# Nanobody mutations at an acyl carrier protein interface

The starting design was a 115-residue nanobody (VHH) that sat against a largely helical, acidic face of an acyl carrier protein from Eubacteriales. All structures and effects described here came from computation, not from experiment.

Target: MLEEKIKTILCEMQNINPKDITLKTNLIRDIEMSSIEVMNLCGIIEENFDVEILDEDIITIQTVEDIVSYVKGKMENIV

Starting design: QVQLVESGGGLVQAGGSLRLSCAASGFTRRPRVQYWYRQAPGKEREWVAAIDRSGSITEYADSVKGRFTISRDNAKNTVYLQMNSLKPEDTAVYYCYVELRLEYWGQGTQVTVSA

Structure prediction before any mutation:
Amino acid sequence: MLEEKIKTILCEMQNINPKDITLKTNLIRDIEMSSIEVMNLCGIIEENFDVEILDEDIITIQTVEDIVSYVKGKMENIV
Amino acid sequence: QVQLVESGGGLVQAGGSLRLSCAASGFTRRPRVQYWYRQAPGKEREWVAAIDRSGSITEYADSVKGRFTISRDNAKNTVYLQMNSLKPEDTAVYYCYVELRLEYWGQGTQVTVSA
């Protein structure tokens, strides 16, 4: 499940308990990730799912749900 | 395959400057973040600085803020660490580092700062 894989990546990267996050969890406000940490997460996701996250789209990624939806859309559009 | 190669280390007197380089090759995708770490004798590796792919977002460890500047030249696929006002405490092996699916470390370059 894509959601479960993305949560696992985030929790391992940030060393947090999966029970402490939801789809509504905000990366900066709730987890207190810095801009560099958000960028690093995006790069790890790109590598794991072989997708490209456009630089202009990163600013739209605020919650766990935003990541899941973005990656899902990219994977559904891969030929 | 993937390589990170540091250069520019050496011996310098306290108050002096050095510029380190990290040349990256073999990545399918240009890493979103590249880091500098250092390891002093008898200590654990510690983070020094980070830079994003564009070069516009940087972060520094408190111990180096105001003295070190991380930058990059994307045409050369190279990240730099400009180290100014060097102190003996900055003596360490400096590593560049990328985290993707795997962790990638360079071989390290020695920086020695004499009193």

Numbering runs sequentially along each chain, not by an antibody scheme. In CDR1, Arg29 formed salt bridges with target Glu47 and Asp50, and Arg32 with target Glu46 and Asp55, while Val33 and Tyr35 met target Asn40. CDR2 covered target Ile36 and paired its Arg53 with target Asp55. CDR3 rested on target Ile44 and Glu47.

## Design 1: V33I and L100Y

Val33 in CDR1 lay against target Ile36, Met39 and Asn40, and Leu100 in CDR3 against target Glu47. With both enlarged, the nanobody was predicted to bind more weakly, so the starting design remained the current lead. No reliable pose emerged; either bulkier side chain may have crowded the interface.

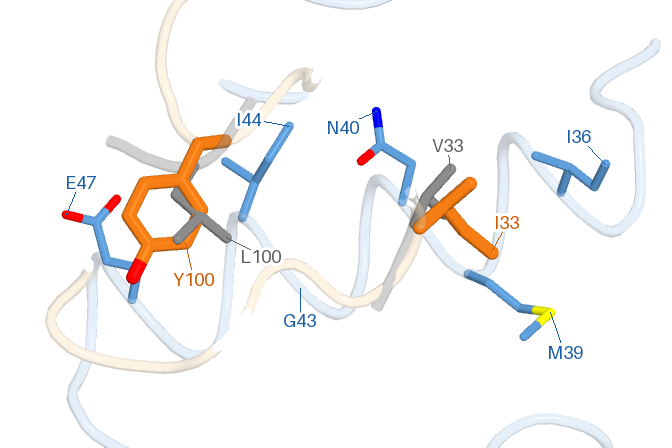
V33I and L100Y near target Ile36, Met39, Asn40 and Glu47, with old side chains gray, new ones orange and target residues blue. Only one of the repeated predictions is pictured each time, with dashes for its possible hydrogen bonds; some don't hold up in repeat predictions, and the text doesn't count them.

## Design 2: L100H and E103R

Both mutations fell in CDR3, where Leu100 touched target Glu47 and Glu103 had no stable contact. Predicted affinity was higher, and this became the current lead. His100 added a hydrogen bond to target Glu47, while Arg103 just grazed target Glu12. Exchanging a negative charge for a positive one plausibly suited the acidic surface, although either mutation could have contributed.

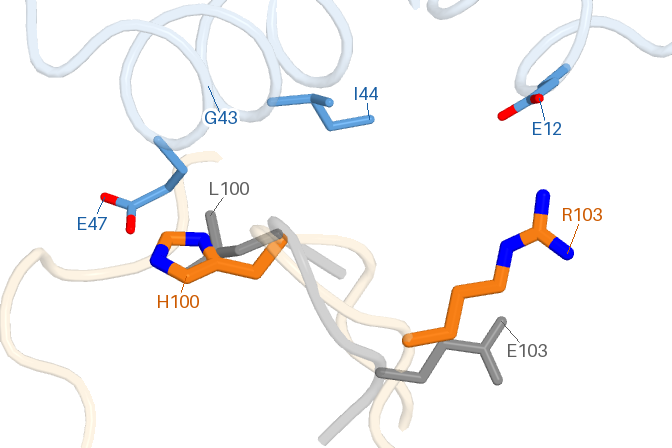
L100H and E103R beside target Glu12, Ile44 and Glu47.

## Design 3: Y35L and R101Y

Tyr35 hydrogen-bonded to target Asn40, and Arg101 in CDR3 had leaned on target Glu47 in the starting design. The predicted effect was negative, and the pair was dropped. The model gave no dependable pose, but losing a hydroxyl and a positive charge could both be costly on this polar surface.

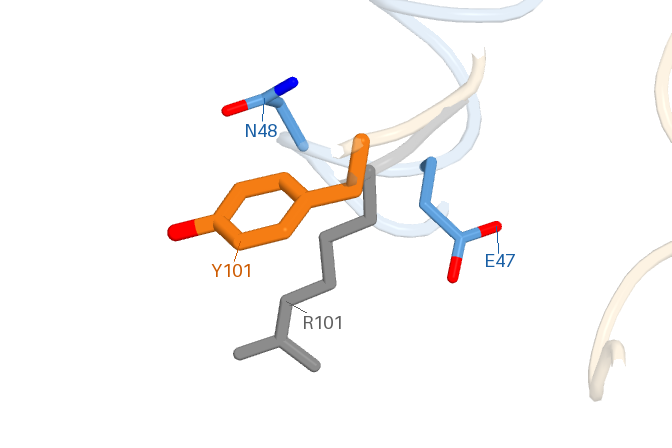
R101Y beside target Glu47 and Asn48.

## Design 4: R29H and R32N

These CDR1 arginines bridged to target Glu46, Glu47, Asp50 and Asp55, and Arg32 also hydrogen-bonded to the backbone of target Ile53. Predicted affinity was far lower than the current lead's. The complex could not be placed with confidence. Histidine and asparagine probably lacked the reach and charge to engage the acidic cluster.

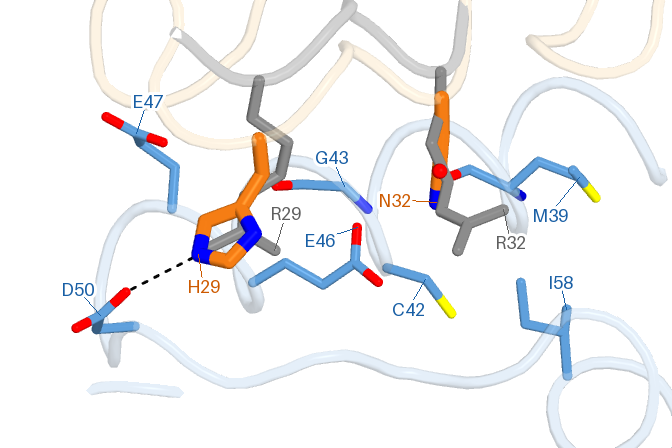
R29H and R32N among target Glu46, Glu47, Asp50 and Met39.

## Design 5: I57L and H100L

Ile57 in CDR2 touched target Ile36 and Met39, and His100 hydrogen-bonded to target Glu47. This design was predicted to bind more tightly and took over as the current lead. Leu57 settled against target Ser35 and Ile36, perhaps a better fit for its shape. The restored Leu100 made no hydrogen bond, suggesting that the histidine's was dispensable. Arg101 gained a backbone hydrogen bond with target Glu47, while Arg29 lost its salt bridge there.

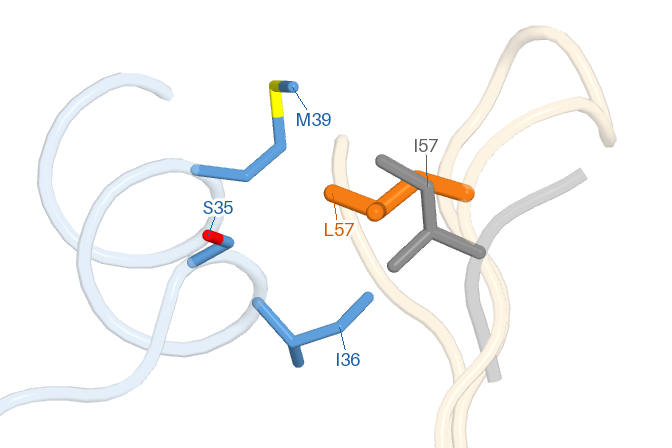
I57L next to target Ser35, Ile36 and Met39.

## Design 6: Y35F and E59Y

Tyr35 hydrogen-bonded to target Asn40, while Glu59 in CDR2 did so to target Ser34 and the backbone of target Ile36. Predicted affinity was lower, leaving the current lead unchanged. Both new rings still touched target Ile36, but those hydrogen bonds were gone. Packing alone apparently could not replace them, even with a new salt bridge from Arg53 to target Glu46.

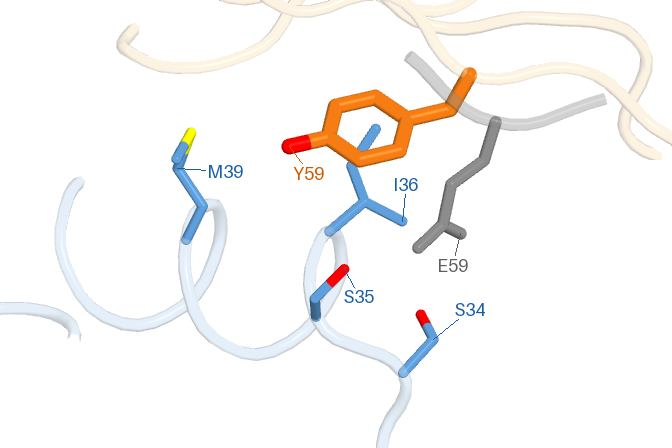
E59Y beside target Ser34, Ser35 and Ile36.

## Design 7: V33N and R53G

Val33 rested on target Ile36, Met39 and Asn40, whereas Arg53 no longer held a lasting contact. The design was predicted to bind much more weakly and was set aside. Its pose was uncertain. Asparagine may have been too polar for this partly hydrophobic spot, or glycine may have loosened CDR2 while removing a helpful charge.

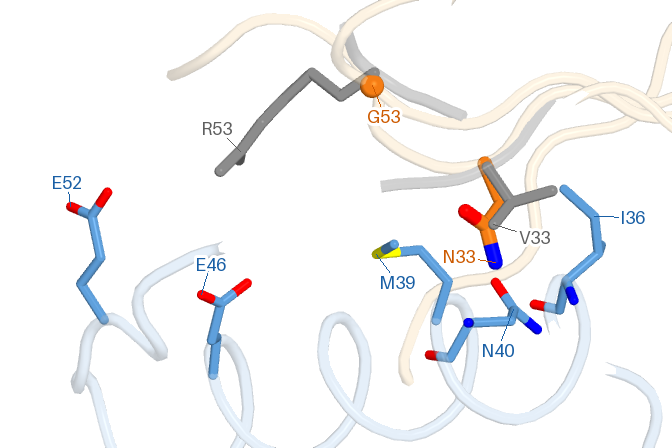
V33N and R53G laid onto the earlier design's pose, near target Ile36, Met39, Asn40 and Glu46.

## Design 8: R53K, E99N, L100S and R101I

Arg53 had no persistent contact. In CDR3, Glu99 touched target Ile44, Leu100 target Glu47, and Arg101 target Glu47 and Asn48. The predicted effect was positive, and all four mutations entered the current lead. Asn99 made a backbone hydrogen bond with target Asn40, Ile101 kept the arginine's contacts, and Lys53 and Ser100 contacted little or nothing. Removing the charge at position 99 may have eased repulsion, though no mutation was tested alone.

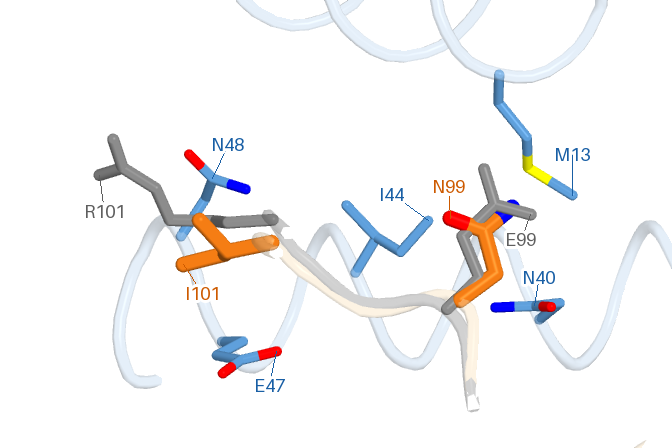
E99N and R101I near target Asn40, Ile44, Glu47 and Asn48.

## Design 9: R29V and R32K

Arg29 formed a salt bridge with target Asp50, and Arg32 with target Glu46 and Asp55. The predicted effect was strongly negative, so both arginines stayed. Lys32 preserved both salt bridges and the hydrogen bond to the target Ile53 backbone, but Val29 made no stable contact. That pointed toward position 29, without ruling out a cost from lysine.

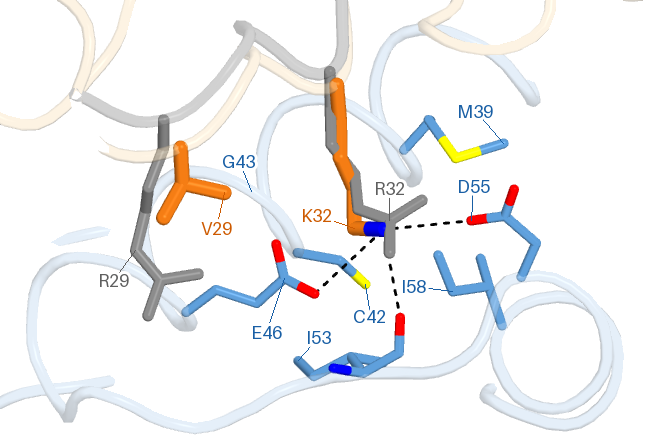
R29V and R32K with target Met39, Glu46, Ile53 and Asp55.

## Design 10: V33A and I101R

Val33 contacted target Ile36, Met39 and Asn40, and Ile101 target Glu47 and Asn48. Predicted affinity was higher, making this the current lead. Ala33 touched only target Asn40, while the restored Arg101 formed a salt bridge with target Glu47. Arg29 also gained a hydrogen bond to the target Glu46 backbone. The charge pair may explain the gain, or alanine may have let CDR1 settle better.

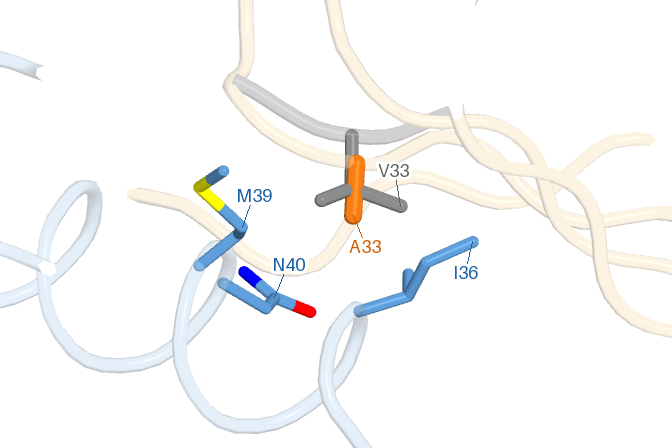
V33A facing target Ile36, Met39 and Asn40.

## Design 11: D52L, L57I, N99Y and S100L

In CDR2, Asp52 brushed target Ile36 and Met39, and Leu57 lay on target Ile36. In CDR3, Asn99 met target Asn40 and Ile44, and Ser100 skimmed the latter. Predicted affinity fell far below the current lead's, and no trustworthy pose was found. Ile57 and Leu100 had been tolerated earlier, so Leu52 or the bulky Tyr99 seemed likelier causes.

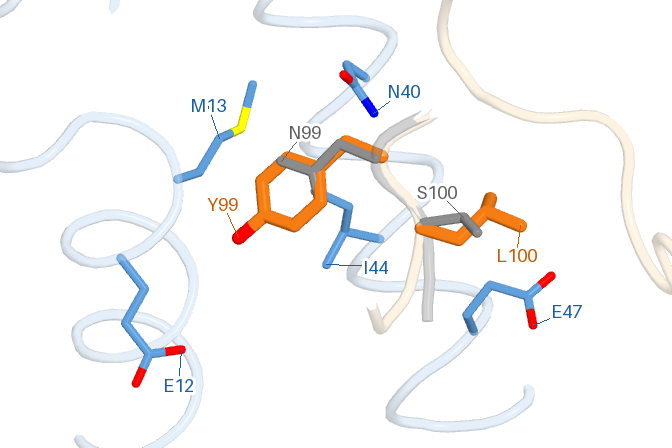
N99Y and S100L laid onto the earlier design's pose, near target Asn40, Ile44 and Glu47.

## Design 12: R32Q, A33P, Y35F and N99D

Arg32 bridged to target Glu46 and Asp55, while Ala33, Tyr35 and Asn99 converged on target Asn40. This combination was predicted to bind far more weakly and was discarded. It yielded no convincing pose. The shift toward negative charge, a proline distorting CDR1 and the missing tyrosine hydroxyl were all plausible causes.

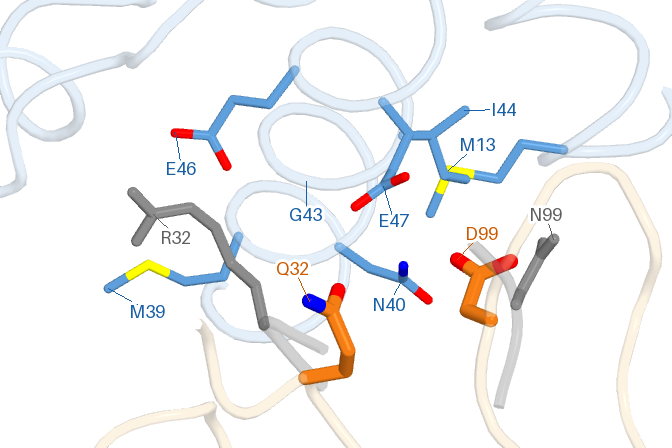
R32Q and N99D laid onto the earlier design's pose, near target Met39, Asn40, Ile44 and Glu46.

## Design 13: Y35S, I51V, E59D and R103S

Tyr35 hydrogen-bonded to target Asn40, Glu59 to target Ser34 and Ile36, and Arg103 to the target Glu12 backbone. Ile51 in CDR2 only grazed target Ile36. The predicted effect was large and negative, and the current lead stood. The pose was unresolved, but the shorter side chains may have fallen short of their hydrogen-bond partners.

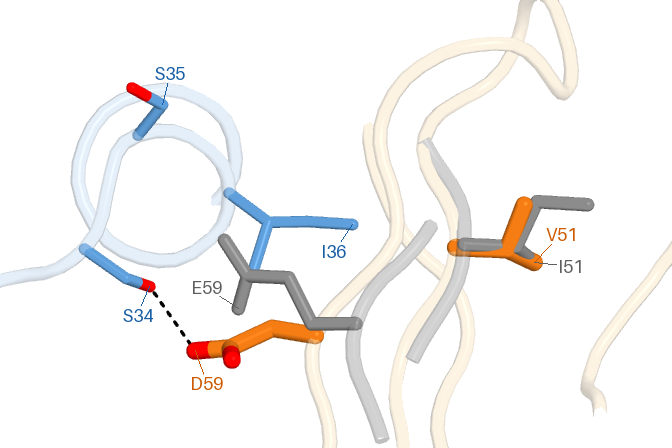
I51V and E59D near target Ser34, Ser35 and Ile36.

## Design 14: T58L and R103Y

Thr58 in CDR2 scarcely met target Ile36, and Arg103 hydrogen-bonded to the target Glu12 backbone. Predicted affinity was much lower, so neither mutation was kept. Leu58 stayed marginal, and Tyr103 made no lasting contact. Losing the arginine's bond and charge may have mattered, though the contacts hardly explained so large a drop.

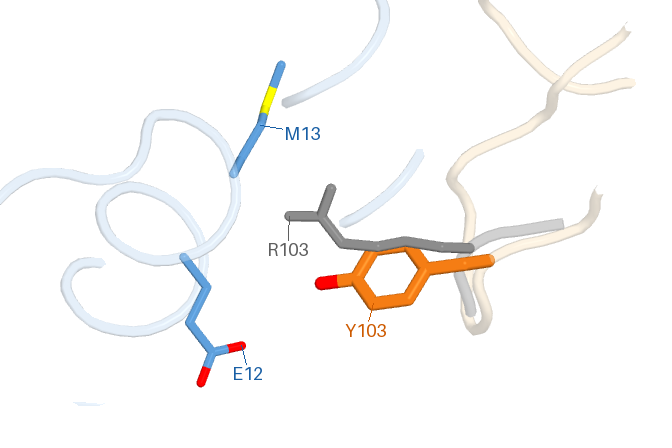
R103Y near target Glu12 and Met13.

## Design 15: R32L and K53Y

Arg32 lay across target Met39, Cys42 and Gly43 and bonded to target Glu46, Asp55 and Ile53; Lys53 had no stable partner. The nanobody was predicted to bind much more weakly, and the pair was rejected. Leu32 kept part of the packing but none of the polar bonds, and Tyr53 stayed unengaged. A new salt bridge from binder Arg30 to target Glu46 apparently could not compensate.

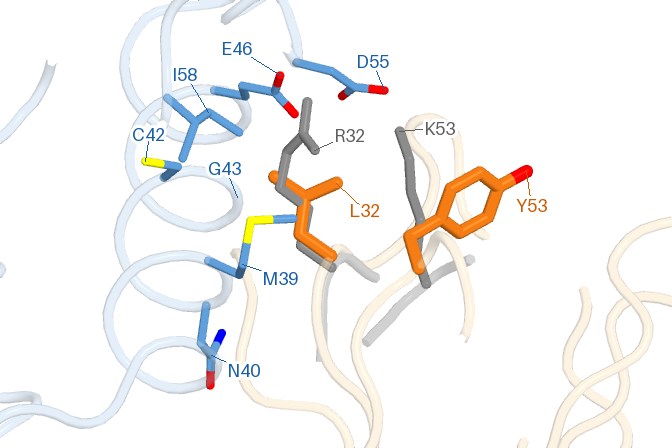
R32L and K53Y with target Met39, Cys42, Glu46 and Asp55.

## Design 16: R32S and S100T

Arg32 again started with its salt bridges to target Glu46 and Asp55, and Ser100 lightly touched target Ile44. The predicted effect was strongly negative, and the current lead was retained. Ser32 only skimmed target Met39, Asn40 and Gly43, while Thr100 remained peripheral. The loss of the arginine's network was the likelier cause.

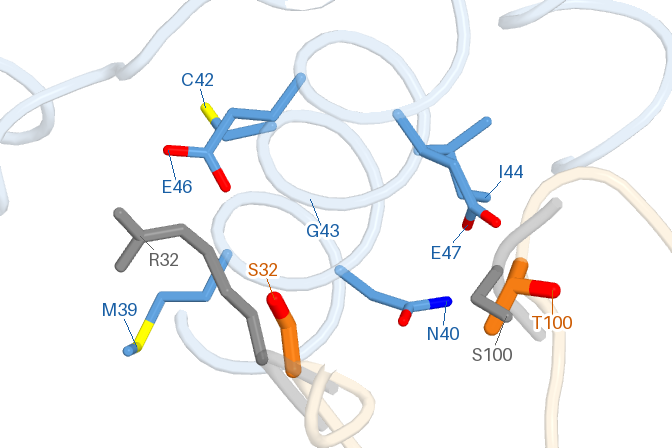
R32S and S100T near target Met39, Gly43, Ile44, Glu46 and Glu47.

## The resulting nanobody

Design 10 was the best overall, with a confidently modelled interface and far higher predicted affinity than the start. It carried V33A, R53K, I57L, E99N, L100S and E103R.

Final design: QVQLVESGGGLVQAGGSLRLSCAASGFTRRPRAQYWYRQAPGKEREWVAAIDKSGSLTEYADSVKGRFTISRDNAKNTVYLQMNSLKPEDTAVYYCYVNSRLRYWGQGTQVTVSA

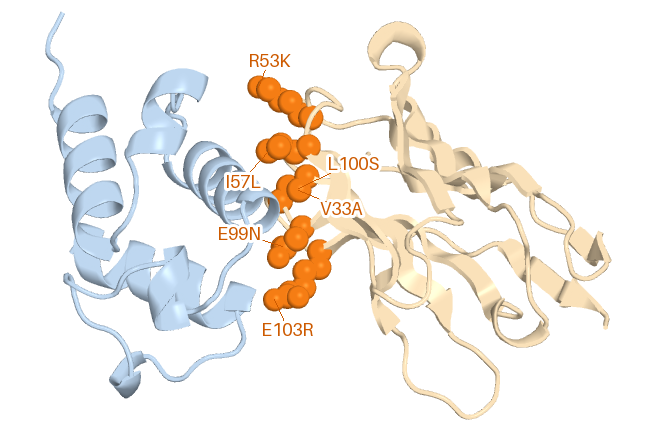
The whole final complex, with the target pale blue, the binder pale orange and side chains that differ from the start as orange spheres.

## What this target wants from a binder

The predictions favored long, positive side chains against target Glu46, Glu47, Asp50 and Asp55, supplied by binder Arg29, Arg32 and Arg101. Every design that replaced Arg32 had much lower predicted affinity, although each carried other mutations too. Binder Arg103 near target Glu12 fitted the same preference for positive charge.

Around target Asn40, the favored binder had a small residue at 33, a hydrogen-bonding tyrosine at 35 and a neutral asparagine at 99. Target Ile36 suited hydrophobic cover from binder Ala50 and Leu57, with Glu59 hydrogen-bonding to its backbone and to target Ser34. Binder position 100 accepted leucine, histidine or serine. The predictions argued against stripping charge from the CDR1 arginines, giving up the hydrogen bonds of Tyr35 and Glu59, and, more tentatively, adding bulk at 33 or 99.